# Side-chain substitutions in a minibinder against Sbal_1765

A surface that mixes charged, hydroxyl-bearing and aliphatic side chains poses a chemical problem: a binder must cover the nonpolar patches while compensating the polar groups it separates from water. The target here, the UPF0502 protein Sbal_1765 from Shewanella baltica, presents such a surface to a two-helix minibinder of 65 residues. All structures and binding effects described here are computed, and none has been measured.

Target sequence: MELTLHEARVIGCLLEKEITTPEQYPLSLNSLTLACNQKTSREPVLELSETQVQIAVDSLNRKRLISEQSGFGSRVVKYKHRFCNTEFSELQLSPAALAIVCLLLLRGPQTPGELRTRSNRLHEFKDVIEVEDCIRQLMNREKPFLKQLPREAGRRESRYVELFSAASSQLETAQPESASHTVAHVAVSLDAEPLELTKRVTELEQQVAELTQKLDELIASLS

Starting binder sequence: MDEANGGYSPEEQEEILLDELDDALFREMIKLDEEAERNGPDEAARRRTERAYRRLRREIIEYYQ

The predicted pose of the binder on its target:
């Protein structure tokens, strides 16, 4: 299995959202594009168009790594992975292994400590030793899924990389420059009446307050 | 000292909070897409949601500087 950068991003997003937001899985092209372009938990940060995501989806479909679903009460086509743990995939991953592979597909090379911290939404590891044990199992195969990179100066741990994609081995020093900076500038007029704008501003202020409250609770729980 | 905390470093805390914010944005954008299927697109609502997201993202980043 050999994934391009965009293919690895698409598969990683489908794996992630199946676990973190299962009620919204499978994903439409629009939702998948949003997931691929998240600013956090993504390395590199990308700005893919829906057309670019569709190209990756079509390529993955030809590789039998994605399936289309339609008619789930909607005219919109939805996508689900066939990467692992399906009747059509030969790859079987434990929940722990899936979390590690997912993080490596989305963010590239990482240490066991980074994987432990970042995995909480996907799989709860008791400590870094459980992460290291899972990594060891993924490497100790006839066909390894991970490899260890040389330890870098200033790091306490070596990083590990997934062996499903070529892109992660090529991104050690620079992020790809996106051509999306040349996106057409379109003047978008507001079509809301003044009263409607006031109500919508009030709704946004409520959303900010709710997320702020959730952030305060999360900060307290992390202490 | 940070290692003795038994928890997350400030950098790790920031990453966790940004992940939670991105999950919240994802859920909100899917709600907007579902409403758009029923009632037609609402680009103003999408822009307001994106502005709220960017504001909260900035607040988190600034808190940990």
């Amino acid at each position: 299995m050999e994934l391009t950068l965009h293919e690895a991003r698409v598969i990683g997003c489908l794996l992630e959202k199946e676990i973190t937001t299962p009620e919204q899985y499978p994903l439409s092209l629009n939702s998948l594009t949003l997931a691929c372009n998240q600013k956090t938990s993504r390395e590199p940060v990308l700005e893919l168009s829906e057309t670019q995501v569709q190209i990756a989806v079509d390529s993955l479909n030809r590789k039998r790594l994605i399936s289309e679903q339609s008619g789930f009460g909607s005219r919109v086509v939805k996508y689900k992975h066939r990467f692992c743990n399906t009747e059509f995939s030969e790859l079987q991953l434990s929940p722990a292994a899936l979390a590690i592979v997912c993080l490596l597909l989305l963010r590239g090379p990482q240490t066991p400590g980074e994987l432990r911290t970042r995995s909480n939404r996907l799989h709860e590891f008791k400590d870094v030793i459980e992460v290291e044990d899972c990594i060891r199992q993924l490497m100790n195969r006839e066909k390894p899924f991970l490899k260890q990179l040389p330890r870098e100066a200033g790091r306490r741990e070596s990083r590990y990389v997934e062996l499903f994609s070529a892109a992660s081995s090529q991104l050690e020093t620079a992020q790809p420059e996106s051509a999306s900076h040349t996106v057409a500038h379109v003047a978008v007029s507001l079509d809301a009446e003044p009263l409607e704008l006031t109500k919508r501003v009030t709704e946004l202020e409520q959303q900010v307050a709710e997320l702020t409250q959730k952030l305060d609770e999360l900060i307290a729980s992390l202490s | 000292m940070d290692e003795a905390n038994g928890g997350y470093s400030p950098e790790e805390q920031e990453e966790i909070l940004l992940d939670e914010l991105d999950d919240a944005l994802f859920r909100e954008m899917i709600k907007l897409d579902e409403e758009a299927e029923r009632n037609g697109p609402d680009e103003a609502a999408r822009r307001r949601t994106e502005r709220a997201y960017r504001r909260l993202r900035r607040e988190i980043i600034e808190y940990y500087q």

Each step makes one substitution in the parent sequence, the best binder design so far, and is judged against that parent.

## The central portions of the helices

D33E, in helix 1, is predicted to stabilize the complex. The aspartate only grazes target Asn30 and Ser31, whereas glutamate hydrogen-bonds to target Ser28, probably because its extra methylene brings the carboxylate within reach. The binder shifts and its Ile16 leaves target Thr117. Glu33 enters the parent sequence.

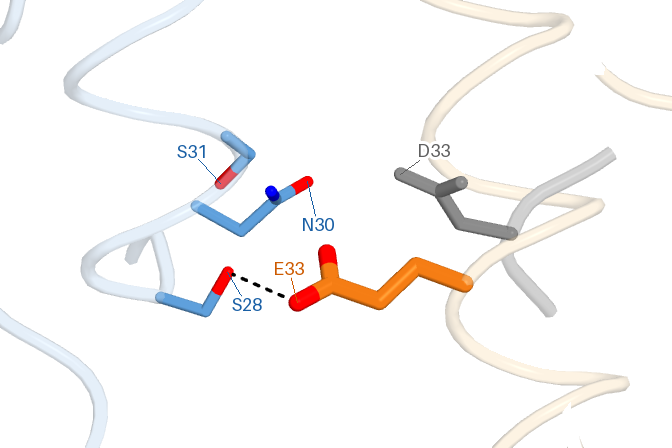
D33E, with the old side chain in gray, the new one in orange, and target Ser28, Asn30 and Ser31 in blue. These views use one predicted model apiece and draw its polar contacts as dashes; the description keeps to bonds found in a majority of the models.

With Y53S, in helix 2, computed binding goes down sharply. The tyrosine merely brushes target Lys39, yet the serine variant cannot be placed reliably on the target. So slight a contact does not explain the loss; the ring may support the binder's own structure.

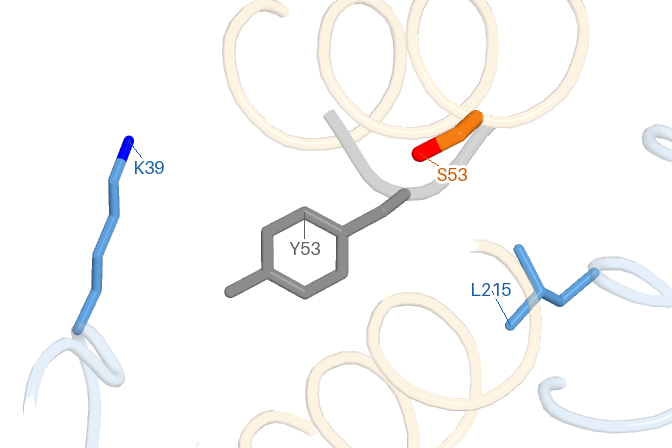
Y53S laid onto the parent's pose, with target Lys39 and Leu215.

A52R, also in helix 2, leaves computed binding about the same and is not kept. The pose moves, and a glancing contact with target Leu215 gives way to equally marginal ones with Leu218 and Ser221.

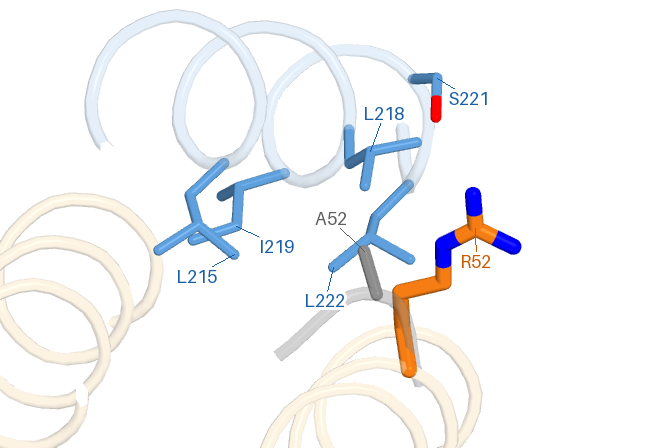
A52R with target Leu215, Leu218, Ile219, Ser221 and Leu222.

F26E, in helix 1, gives a far poorer predicted binder. The phenylalanine lies against target Lys17, Thr21, Leu27, Ser31, Leu34 and Ala35, while glutamate yields no dependable bound arrangement. Burying a carboxylate in place of the ring probably costs too much in lost hydration.

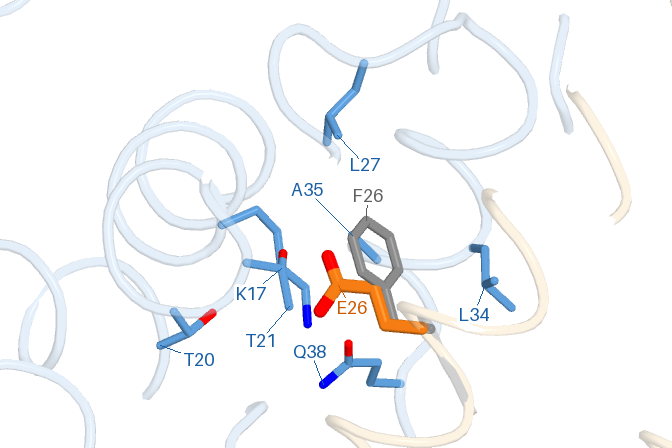
F26E laid onto the parent's pose, with target Lys17, Thr20, Thr21, Leu27, Leu34, Ala35 and Gln38.

## Helix 2 and its arginines

R57D is predicted to destabilize the complex greatly. Arginine rests against target Lys39 and hydrogen-bonds to Thr40; the short aspartate hardly reaches Lys39, despite its complementary charge. The binder repositions, gaining some contacts elsewhere, but its Leu18 leaves target Thr40, its Asp22 loses that residue's backbone, and its Asp23 no longer pairs with target Lys17.

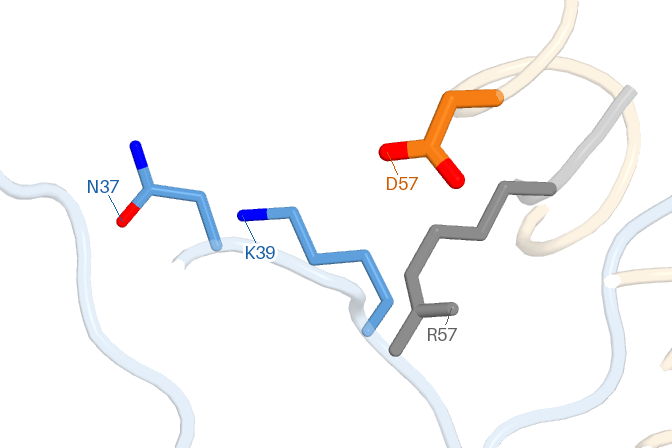
R57D with target Asn37 and Lys39, the parent laid onto the new pose.

R48Y sends computed binding far down. In this parent the arginine lies against target Leu222, and with tyrosine no well-defined complex emerges. A rigid, neutral ring may be unable to stand in for a flexible, charged chain.

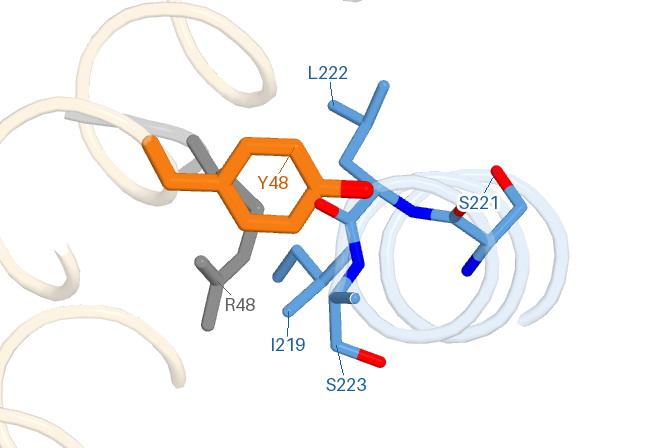
R48Y laid onto the parent's pose, with target Ile219, Ser221, Leu222 and Ser223.

R54E makes a better predicted binder. Arginine has no lasting partner on the target, whereas glutamate forms a salt bridge with target Lys39, so the charge reversal plausibly turns a repulsion into an attraction. As the pose adjusts, binder Tyr8 leaves target Thr117 and binder Arg57 loses its hydrogen bond to target Thr40. Glu54 is carried forward with Glu33.

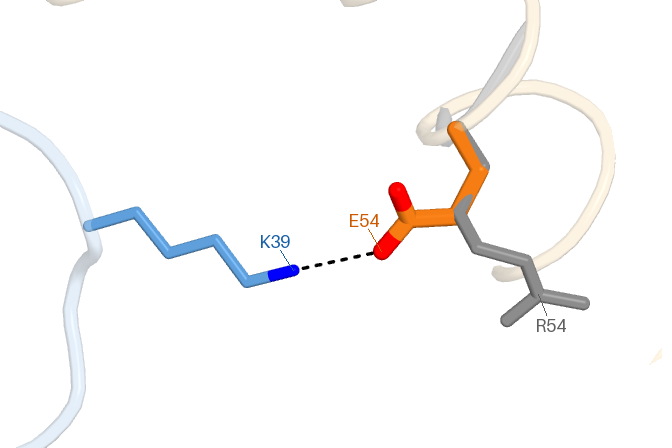
R54E with target Lys39, the parent laid onto the new pose.

## The binding face of helix 1

Computed binding goes down with E33Q. Glutamate hydrogen-bonds to target Ser28 and lies against Asn30, while glutamine only skims Asn30. The shifted binder gains some packing, but its Asp19 loses the salt bridge to target Arg121. Since both aspartate and glutamine fare worse than glutamate, this position seems to need length and charge together.

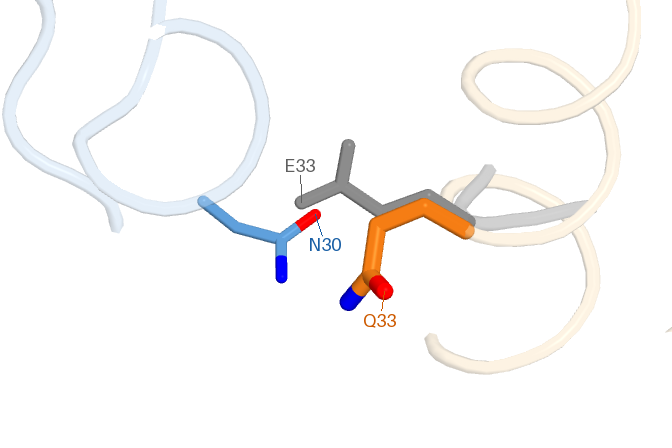
E33Q with target Asn30, the parent laid onto the new pose.

L18H is a much poorer predicted binder. Leucine covers target Thr40, whereas the more polar histidine holds no consistent contact. Although new contacts form elsewhere, binder Asp22 loses the target's Thr40 backbone and binder Glu54 loses target Lys39, suggesting that leucine helps seat the binder on this loop.

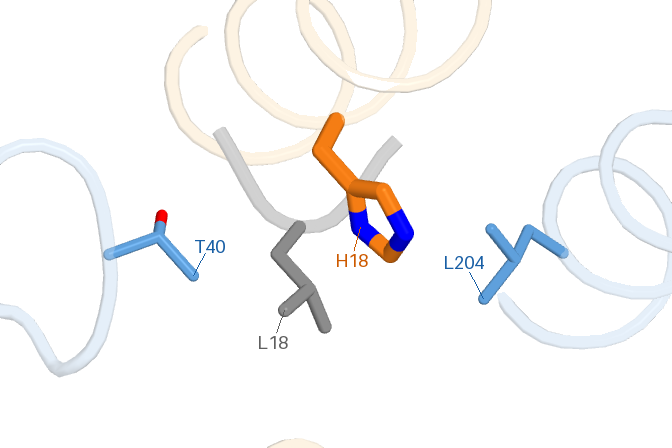
L18H with target Thr40 and Leu204.

With F26L, computed binding goes up. Leucine retains the ring's contacts with target Lys17, Ser31 and Leu34, and exchanges Leu27 for Gln24. The accompanying shift costs contacts elsewhere, including the salt bridge from binder Arg27 to target Glu23. Taken with F26E, this step suggests a site that prefers a nonpolar group and fits a branched chain better than a ring. Leu26 joins the parent sequence.

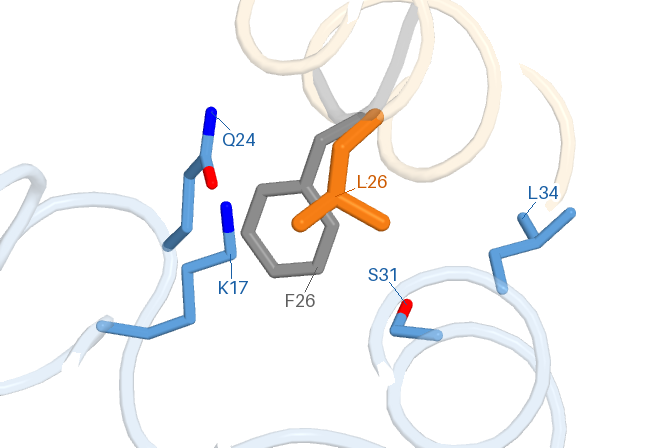
F26L with target Lys17, Gln24, Ser31 and Leu34, the parent laid onto the new pose.

## Positions near the target's C-terminal helix

R48W is predicted to destabilize the complex severely. Binder Arg48 now lies along target Glu193 and Leu197, and the tryptophan variant has no trustworthy placement. Arginine's charged tip and aliphatic stem may suit these acidic and nonpolar neighbors in a way that a bulky indole cannot.

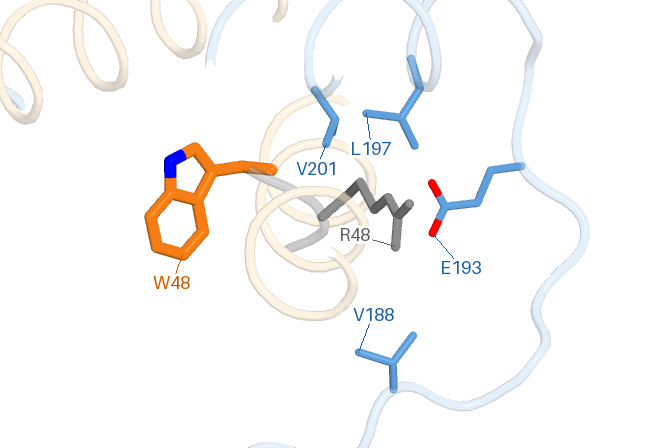
R48W laid onto the parent's pose, with target Val188, Glu193, Leu197 and Val201.

E3L, in the binder's N-terminal loop, has little effect on computed binding and is not retained. Glutamate has no regular partner, and leucine just grazes target Leu211. Elsewhere, binder Ile30 gains packing against target Ser31 while binder Asp22 loses the target's Thr40 backbone.

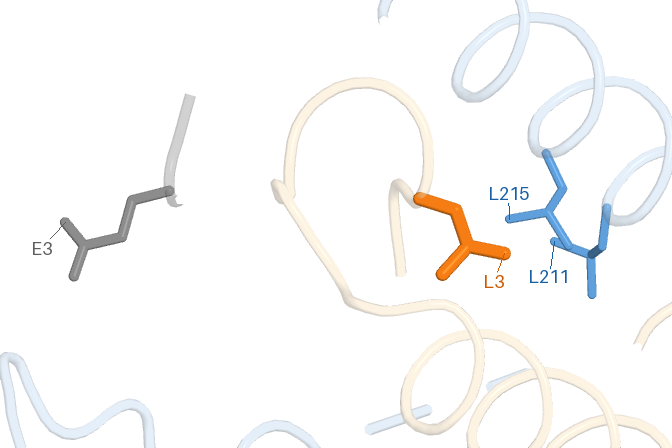
E3L with target Leu211 and Leu215, the parent laid onto the new pose.

A4L, in the same loop, is predicted to be roughly neutral, and the parent stands. Although the pose moves, neither residue engages the target persistently, so the added hydrocarbon apparently finds nothing to cover.

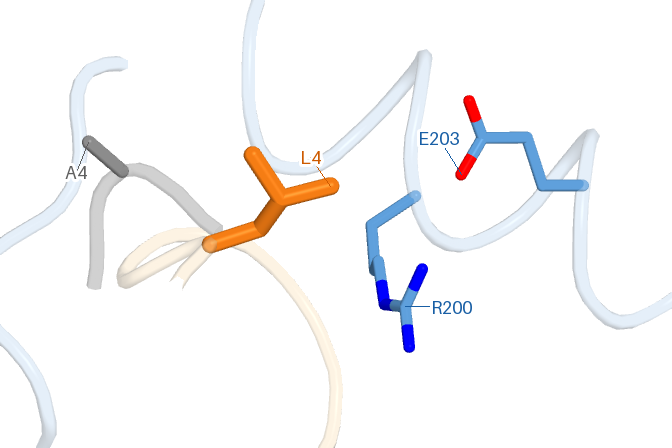
A4L with target Arg200 and Glu203, the parent laid onto the new pose.

R48Y, now made in the parent carrying Leu26 and Glu54, gives a far poorer predicted binder. Replacing the arginine that meets target Glu193 and Leu197 again leaves the bound geometry uncertain. The penalty for tyrosine thus holds in two different parents.

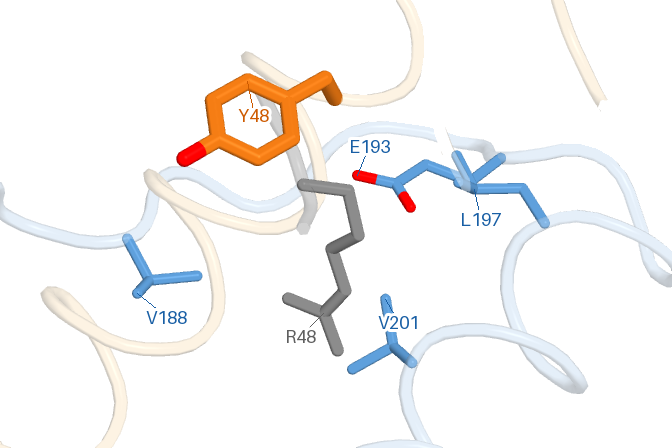
R48Y laid onto the parent's pose, with target Val188, Glu193, Leu197 and Val201.

Computed binding is essentially unchanged by A24V, in helix 1. The binder shifts, but neither alanine nor valine keeps hold of the target. Alanine stays.

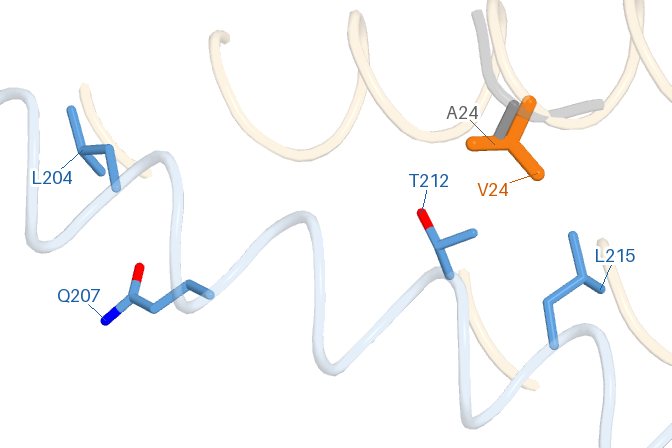
A24V with target Leu204, Gln207, Thr212 and Leu215.

## Positions facing the target's lysines

D23N, in helix 1, is about as good a predicted binder as the parent and is not adopted. Aspartate forms salt bridges with target Lys17 and Arg121, contacts Thr21 and makes a backbone hydrogen bond with Gln24. Asparagine gives up the salt bridges but hydrogen-bonds to Lys17 and preserves the rest, so the charge itself appears dispensable.

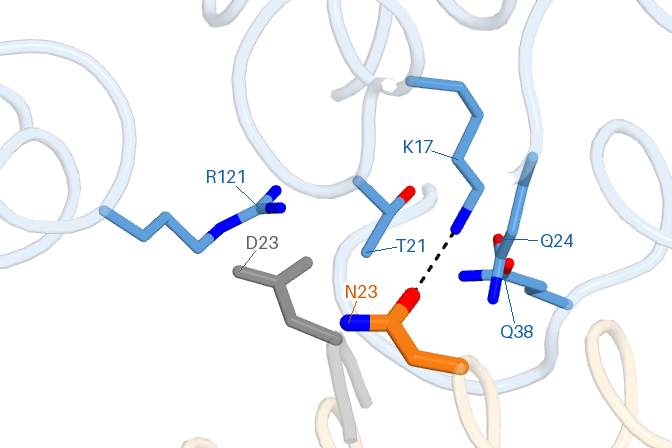
D23N with target Lys17, Thr21, Gln24, Gln38 and Arg121.

D23W is predicted to destabilize the complex. Tryptophan keeps the contact with target Thr21 but none of aspartate's polar links. Other contacts rearrange, and binder Leu18 and Glu54 part from target Thr40 and Lys39, respectively. A small polar side chain seems to suit this position best.

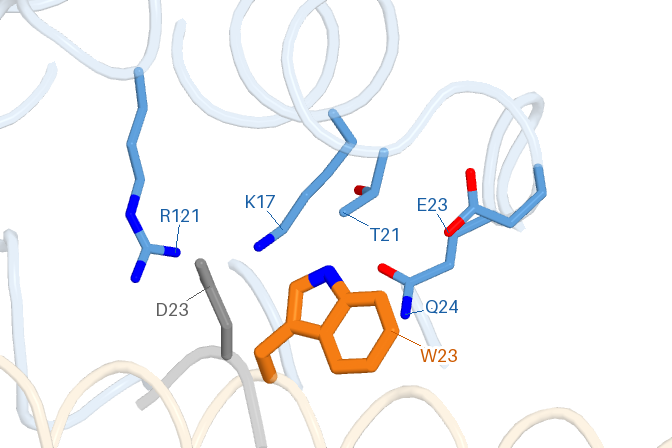
D23W with target Lys17, Thr21, Glu23, Gln24 and Arg121.

With Y53M, in helix 2, computed binding falls steeply. Tyrosine's contact with target Lys39 is still faint, yet methionine, like serine, leaves the binder without a credible pose. The contacts offer no explanation, though a flexible nonpolar chain appears not to replace whatever tyrosine supplies.

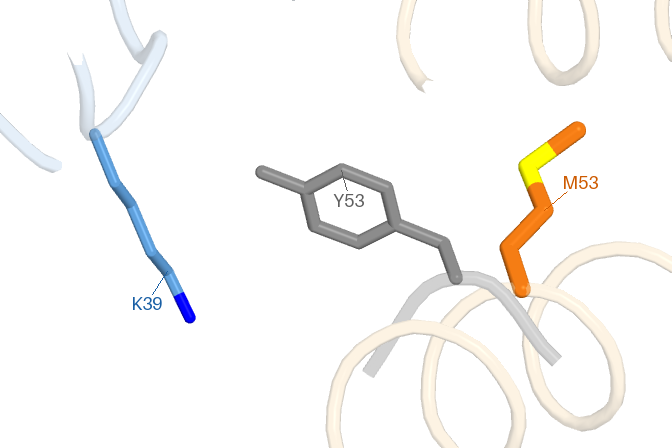
Y53M laid onto the parent's pose, with target Lys39.

## The interface as a whole

The highest-ranked variant combines F26L, D33E and R54E, and is a far better predicted binder than the starting design.

Final binder sequence: MDEANGGYSPEEQEEILLDELDDALLREMIKLEEEAERNGPDEAARRRTERAYERLRREIIEYYQ

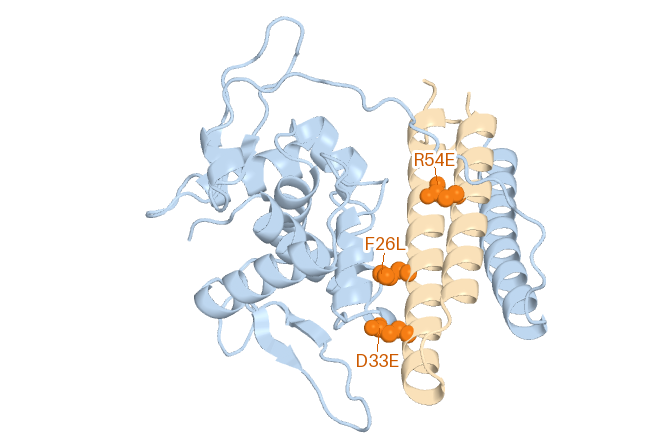
The final complex, with the target in pale blue, the binder in pale orange and the side chains that differ from the start as orange spheres.

On helix 1, the predictions favor aliphatic packing surrounded by polar side chains. Binder Leu26 fits among target Lys17, Gln24, Ser31 and Leu34, and binder Leu18 covers target Thr40. Position 33 does best with glutamate reaching target Ser28, while position 23 accepts aspartate or asparagine. Binder Glu15, Asp19, Asp22 and Glu37 add modelled polar contacts, although no substitution tests them.

On helix 2, the predictions favor Glu54 and Arg57 beside target Lys39, and binder Arg48 against target Glu193 and Leu197. They also favor keeping binder Tyr53, however little of the target it touches. The substitutions tried at positions 3, 4, 24 and 52 make little difference.

The changes that lower computed binding, and so are best avoided, are glutamate at 26, histidine at 18, a shorter acid or an amide at 33, arginine at 54, aspartate at 57, tryptophan at 23, large aromatic rings at 48, and serine or methionine at 53.